Biochemist: A phenylalanine juts from a helix of our target, a DUF3006 domain-containing protein from Coriobacteriales, toward a nanobody binder.

The target sequence is: MRGIVDRIEEGYAVVEHDDLTFSDIPLRELSPEIAQGDCIHLVDGRWTIDRNRTESRKRHITEKMRQLFRES

The starting nanobody is: QVQLVETGGGLVQAGGSLRLSCAASGRISGNLYYAWFRQAPGTEREFVALILQDGYADYADSVKGRFVISRDNDKNMAYLQMNSLKSEDTAIYYCGAMELPSLSSLLSRGYSIYWGQGTQVTVSS

Co-folded model of the target and the binder:
Amino acid sequence: MRGIVDRIEEGYAVVEHDDLTFSDIPLRELSPEIAQGDCIHLVDGRWTIDRNRTESRKRHITEKMRQLFRES
Amino acid sequence: QVQLVETGGGLVQAGGSLRLSCAASGRISGNLYYAWFRQAPGTEREFVALILQDGYADYADSVKGRFVISRDNDKNMAYLQMNSLKSEDTAIYYCGAMELPSLSSLLSRGYSIYWGQGTQVTVSS
């Protein structure tokens, strides 16, 4: 099971999964450095940051944001 | 609504350094993402650097290795450290900020973009 951190709230992260559903994951169950845009997956029952997917995702996010800034 | 003010521009000799600052103020209701763009006379505004909330940064190829974007989230500040400056870096530098409450808001256009007034950087040979 995997997902992308949509936002950080007080005490939990809101995570969007591949099936486009959302769940609230308590921050105590996540890495302390967790942030919006991080890709996470279950490894041996623990939520872990998927660093390769996160890097690729953040590159796409920055490319999209560059376009939006340029068009504004 | 968010206001942005750039400082730190000026005249510098080629090979020198400058540090630009961008102060964000006003009502900030979401996470801010900062960008620097620049525009020289007779050209289109071009991307320089962008930084995500967590410090992940992206750069234009023309400035990689010379410029470093950074941020101080507690102070609502963004910075652009410009090293090894060249005459082609001469431009007005604009700070932009995107207020994005959730990542899903990017696709739904639930974000706001703000721009500063710009600060002049002039690199002399």

What surrounds that ring?

Structural biologist: That is target F69, numbering sequentially along each chain rather than by an antibody scheme. Binder A35, F37, L50, M98, I113 and W115 surround it, while CDR3 also reaches target D6 on a strand. All structures and binding effects here are computed, not measured.

Biochemist: Each mutant edits the best binder so far, the parent sequence. In CDR2, L52 rests against target K58 and T62. How does L52->S look for binding?

Structural biologist: Very poor; predicted binding deteriorates sharply. Serine makes no lasting target contact, and binder Y33 and Y56 lose hydrogen bonds. It is probably too small and polar to cover this stretch of helix.

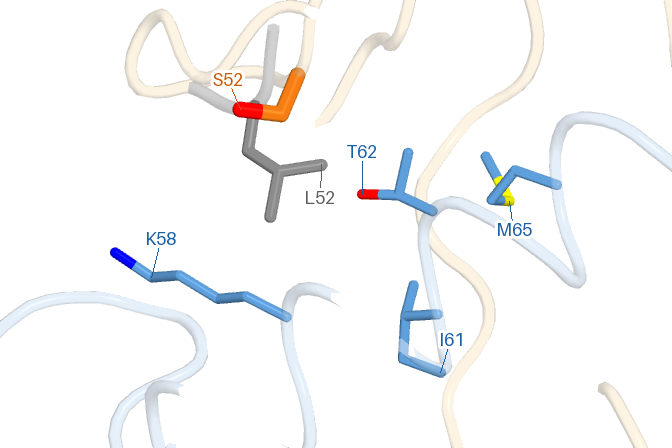
L52->S near target K58, I61, T62 and M65, with the old side chain gray, the new one orange and target residues blue. Only one of the repeated predictions is pictured each time, with dashes for its possible hydrogen bonds; only those that persist from model to model count as bonds in the text.

Biochemist: Nearby, binder L50 touches target T62, M65 and F69. What would you expect L50->P to do to binding?

Structural biologist: Probably weaken it. Proline keeps the first two contacts but loses target F69, and the binder shifts. Leucine's reach may be needed, or proline may distort the backbone.

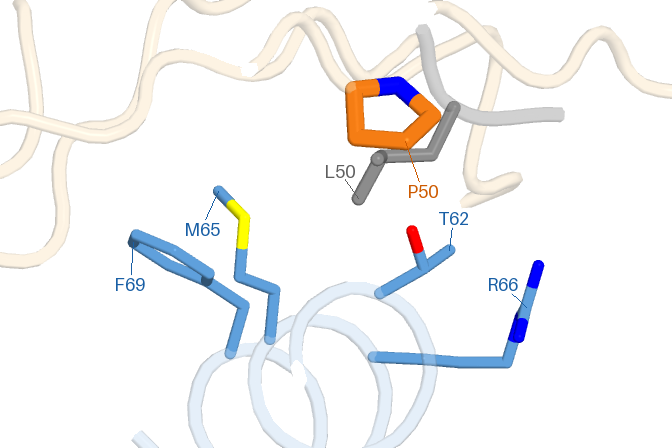
L50->P beside target T62, M65, R66 and F69.

Biochemist: In CDR3, L103 hydrogen-bonds to target D6 through its backbone and lies against D6, Q36 and I61. Is L103->K bad news?

Structural biologist: Yes, it's bad news for predicted binding. The binder moves, and lysine only grazes target E16. A charge likely suits this partly nonpolar spot poorly.

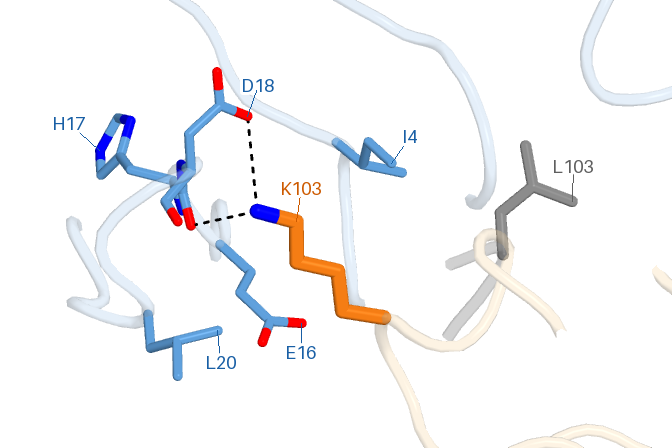
L103->K, with the old binder overlaid on the new pose, near target I4, E16, H17, D18 and L20.

Biochemist: D58 in CDR2 touches target T62 and forms a salt bridge with R66. Does D58->E improve recognition?

Structural biologist: No, modelled recognition worsens. Both contacts survive, but the binder repositions and its L50 leaves target F69. Perhaps the longer side chain fits only by displacing the binder.

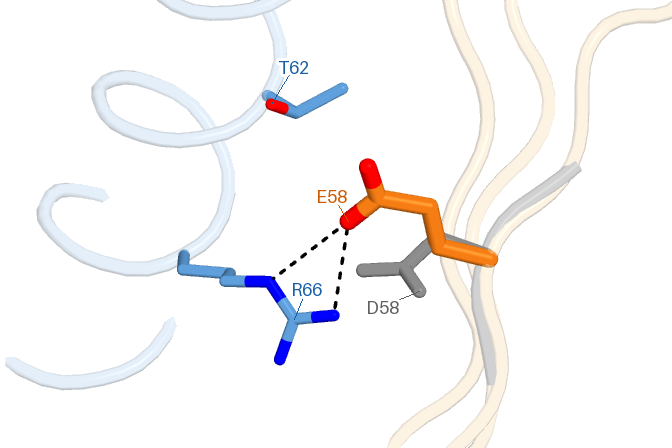
D58->E, with the old binder overlaid on the new pose, beside target T62 and R66.

Biochemist: A97 in CDR3 just brushes target F69. Does A97->I give better affinity than the parent sequence has?

Structural biologist: No, about equal predicted affinity, so alanine stays. Isoleucine also only brushes the ring, suggesting that the added bulk does little at the interface.

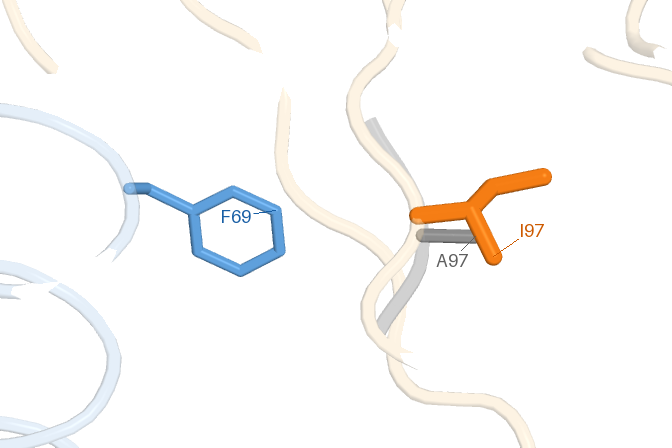
A97->I near target F69.

Biochemist: S105 in CDR3 has no stable target contact. How does S105->G look?

Structural biologist: Promising: predicted binding improves, and this becomes the parent sequence. Glycine makes no stable contact either, but the backbone of binder L100 gains a hydrogen bond to target Q36, while binder Y56 loses one to target E55. Glycine's flexibility may let the loop settle better.

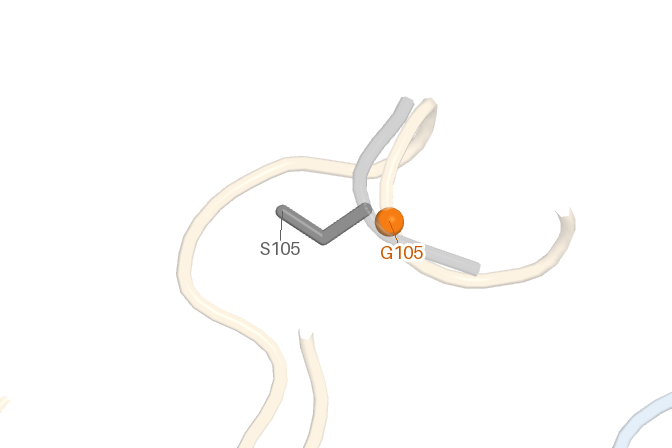
S105->G, with no target residue close enough to draw.

Biochemist: S112, also in CDR3, likewise lacks a steady partner on the target. What would you expect from S112->K?

Structural biologist: Probably weaker binding. Lysine finds no partner either, so the contacts don't explain the decline.

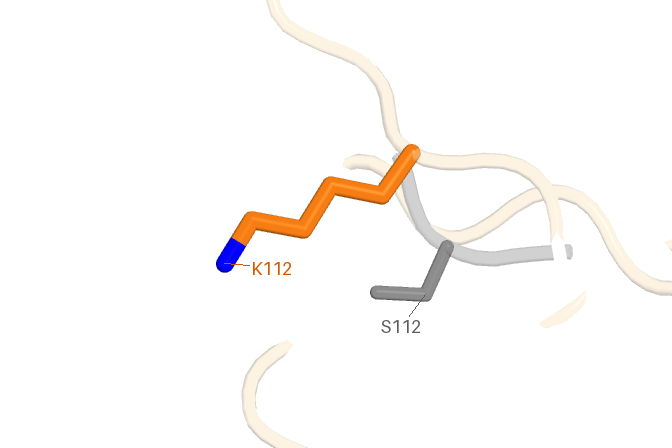
S112->K, with no target residue close enough to draw.

Biochemist: L106 in CDR3 leans on target M65. May I ask whether L106->I is bad news?

Structural biologist: Yes, very bad news in the prediction. Isoleucine touches target K64 and M65, but binder L100, L103 and S104 lose backbone hydrogen bonds to the target. Branching next to the backbone may bend the loop out of register.

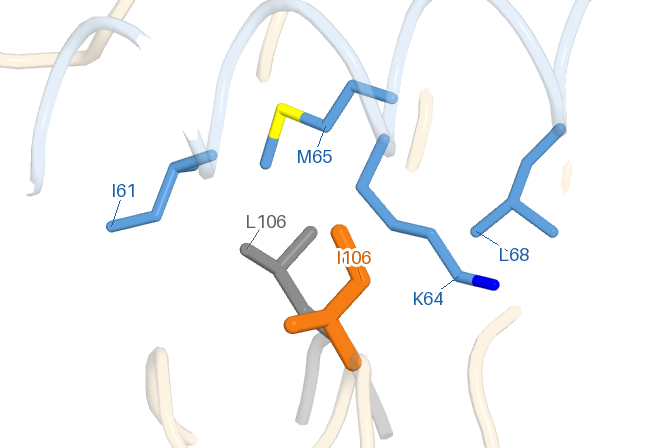
L106->I beside target I61, K64, M65 and L68.

Biochemist: Q53 in CDR2 makes no persistent target contact. Does Q53->T improve recognition?

Structural biologist: No, computed recognition worsens greatly. Threonine skims target Q36, the binder shifts, and its Y33 loses a hydrogen bond to that glutamine. Binder F37 and L50 lose helix contacts too. The cause may be indirect, through the shape of CDR2.

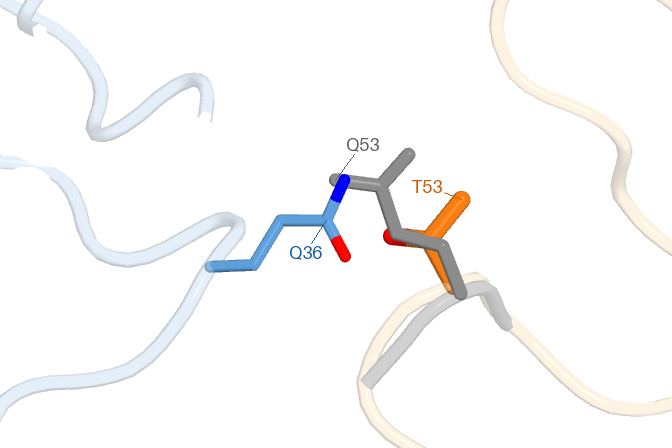
Q53->T, with the old binder overlaid on the new pose, near target Q36.

Biochemist: N31 in CDR1 grazes target Q36, and binder D58 still contacts target T62 and R66. Do N31->P and D58->G together give better affinity than the parent sequence has?

Structural biologist: Yes, better predicted affinity, and both carry forward. Proline still grazes target Q36, while glycine gives up the salt bridge and scarcely meets target T62. Binder D54 gains packing against target K58. That lost bridge seems dispensable here, though neither edit can take the credit alone.

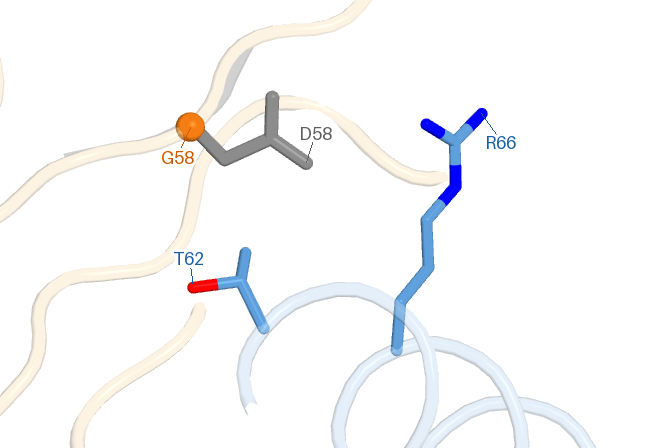
D58->G near target T62 and R66.

Biochemist: Binder L52 now rests on target K58 and I61, while P101 in CDR3 lightly touches target D6, R7 and Q36. How does L52->D with P101->D look?

Structural biologist: Very poor; modelled binding falls steeply. Binder D52 forms a salt bridge with target K58, D101 has no steady contact, and binder Y33 loses its bond to target Q36. The charge pair may not repay the lost nonpolar packing, but removing proline could also be responsible.

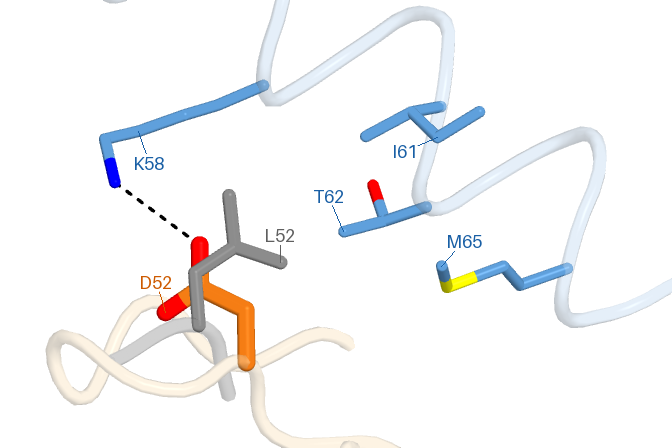
L52->D near target K58, I61, T62 and M65.

Biochemist: In CDR3, S102 brushes target D6, R7 and Q36, and L106 now sits against target I61 and M65. What would S102->E with L106->V do to binding?

Structural biologist: Probably weaken it greatly. Glutamate forms a salt bridge with target R7 but approaches the negative D6, and valine trades leucine's contacts for target K64. Repulsion, lost packing or both could be to blame.

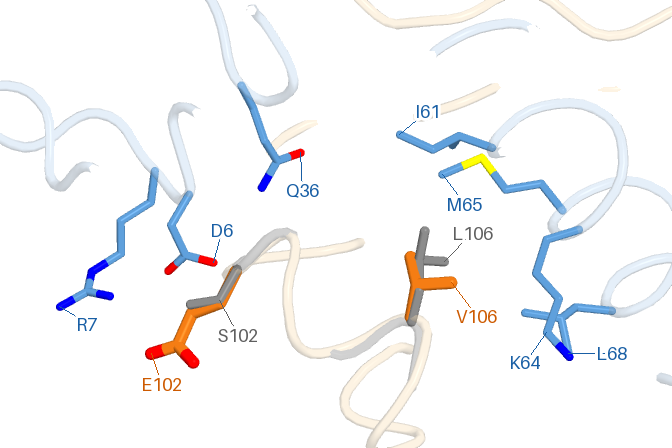
S102->E and L106->V near target D6, R7, I61, K64 and M65.

Biochemist: Back at binder L52, against target K58 and I61, is L52->F bad news?

Structural biologist: No, it's good news for predicted binding, and this mutant becomes the parent sequence. Phenylalanine keeps both partners, and binder Y56 regains its hydrogen bond to target E55. The broad ring plausibly covers the isoleucine and the lysine's hydrocarbon stem more fully.

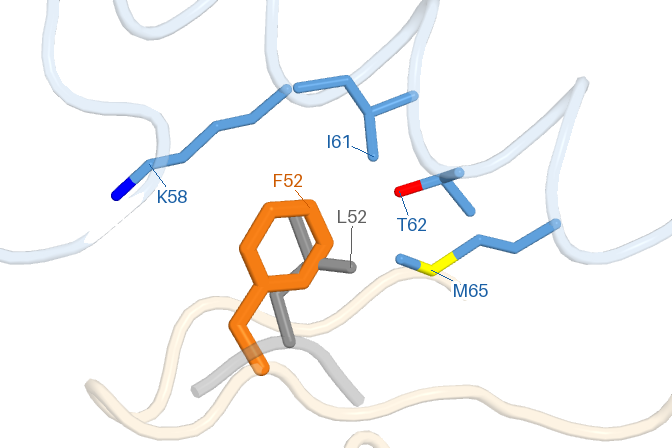
L52->F near target K58, I61, T62 and M65.

Biochemist: The binder's A35, in CDR1, sits against target F69. Does A35->W improve recognition?

Structural biologist: No, predicted recognition is far worse. No reliable arrangement of the complex emerges, so I can't describe new contacts. Tryptophan probably takes up room that the target's ring needs.

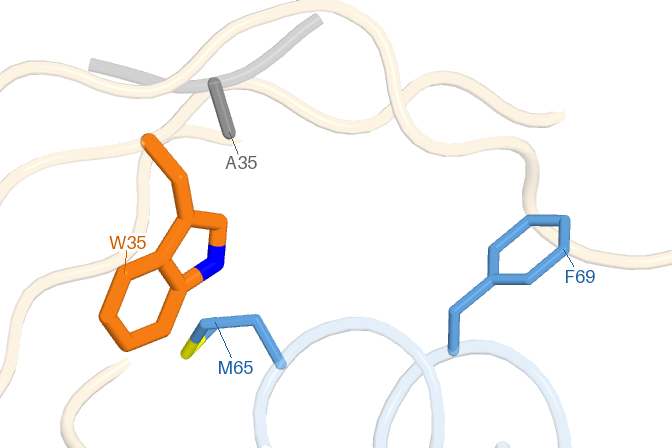
Binder A35->W near target M65 and F69.

Biochemist: Y111 in CDR3 lies on target L68. Does Y111->F give better affinity than the parent sequence has?

Structural biologist: No, about equal computed affinity, so tyrosine stays. Phenylalanine keeps the contact, suggesting that the hydroxyl contributes little.

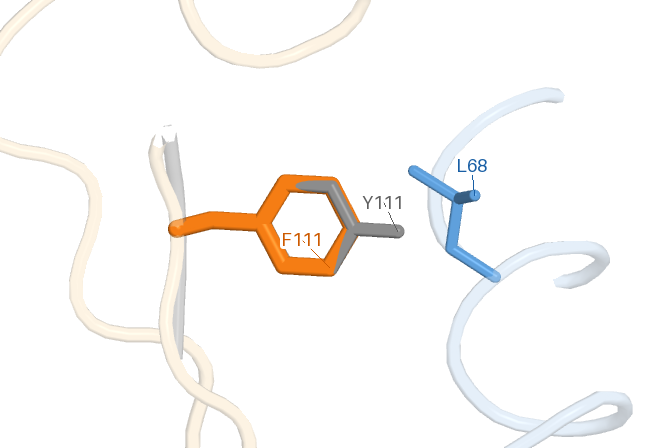
Y111->F beside target L68.

Biochemist: Binder L103 touches target I4, D6, Q36 and I61, and both it and binder S104 hydrogen-bond to that aspartate. How does L103->P with S104->T look?

Structural biologist: Very poor; predicted binding deteriorates badly. The binder shifts, and both positions lose their hydrogen bonds to target D6, with proline bonding to target R57 and threonine to target E16 instead. Proline lacks a backbone NH, which could break the original pairing, though threonine may share the blame.

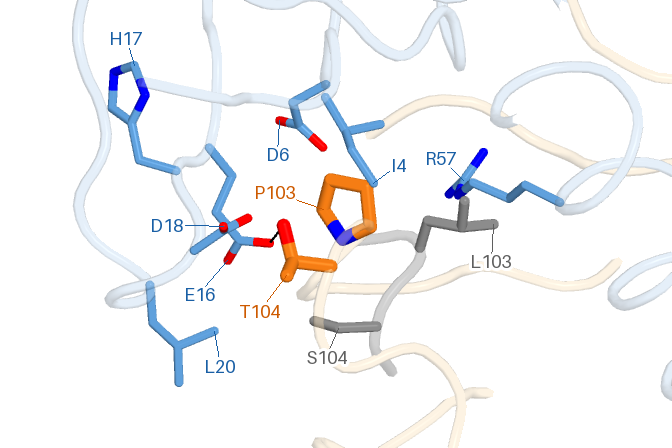
L103->P and S104->T, with the old binder overlaid on the new pose, near target I4, D6, E16, L20 and R57.

Biochemist: Which design comes out best overall?

Structural biologist: The one carrying N31->P, L52->F, D58->G and S105->G. It is predicted to bind far better than the starting nanobody, with a confidently modelled interface.

Its sequence is: QVQLVETGGGLVQAGGSLRLSCAASGRISGPLYYAWFRQAPGTEREFVALIFQDGYAGYADSVKGRFVISRDNDKNMAYLQMNSLKSEDTAIYYCGAMELPSLSGLLSRGYSIYWGQGTQVTVSS

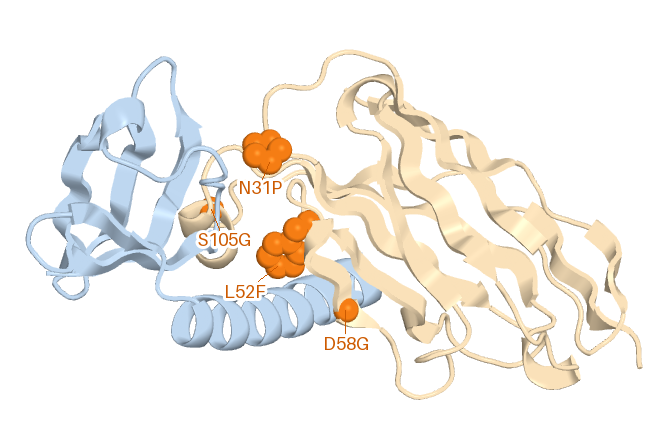
The final complex, with the target pale blue, the binder pale orange and side chains that differ from the start as orange spheres.

Biochemist: So what does this target want from a binder?

Structural biologist: The predictions favor a nonpolar cradle for target M65, L68 and F69, built from binder F37, L50, M98, I113 and W115, with a small residue at 35 and either tyrosine or phenylalanine at 111. Over target K58 and I61, they favor a large hydrophobic side chain at binder 52, phenylalanine being the best tried.

They also favor hydrogen bonds from binder Y33 and L100 to target Q36, and from binder S102, L103 and S104 to target D6. Leucines at binder 103 and 106, with glycine at 105, appear to support that loop shape. Proline at 31 and glycine at 58 are favored as a pair.

In the binder, they argue against proline at 50, a small polar residue at 52, threonine at 53, glutamate at 58, lysine at 103 or 112, and branching next to the backbone at 106. Both mutants that gain a salt bridge while losing nonpolar packing fare far worse, so the predictions favor preserving that packing and the backbone hydrogen bonds over adding charge pairs.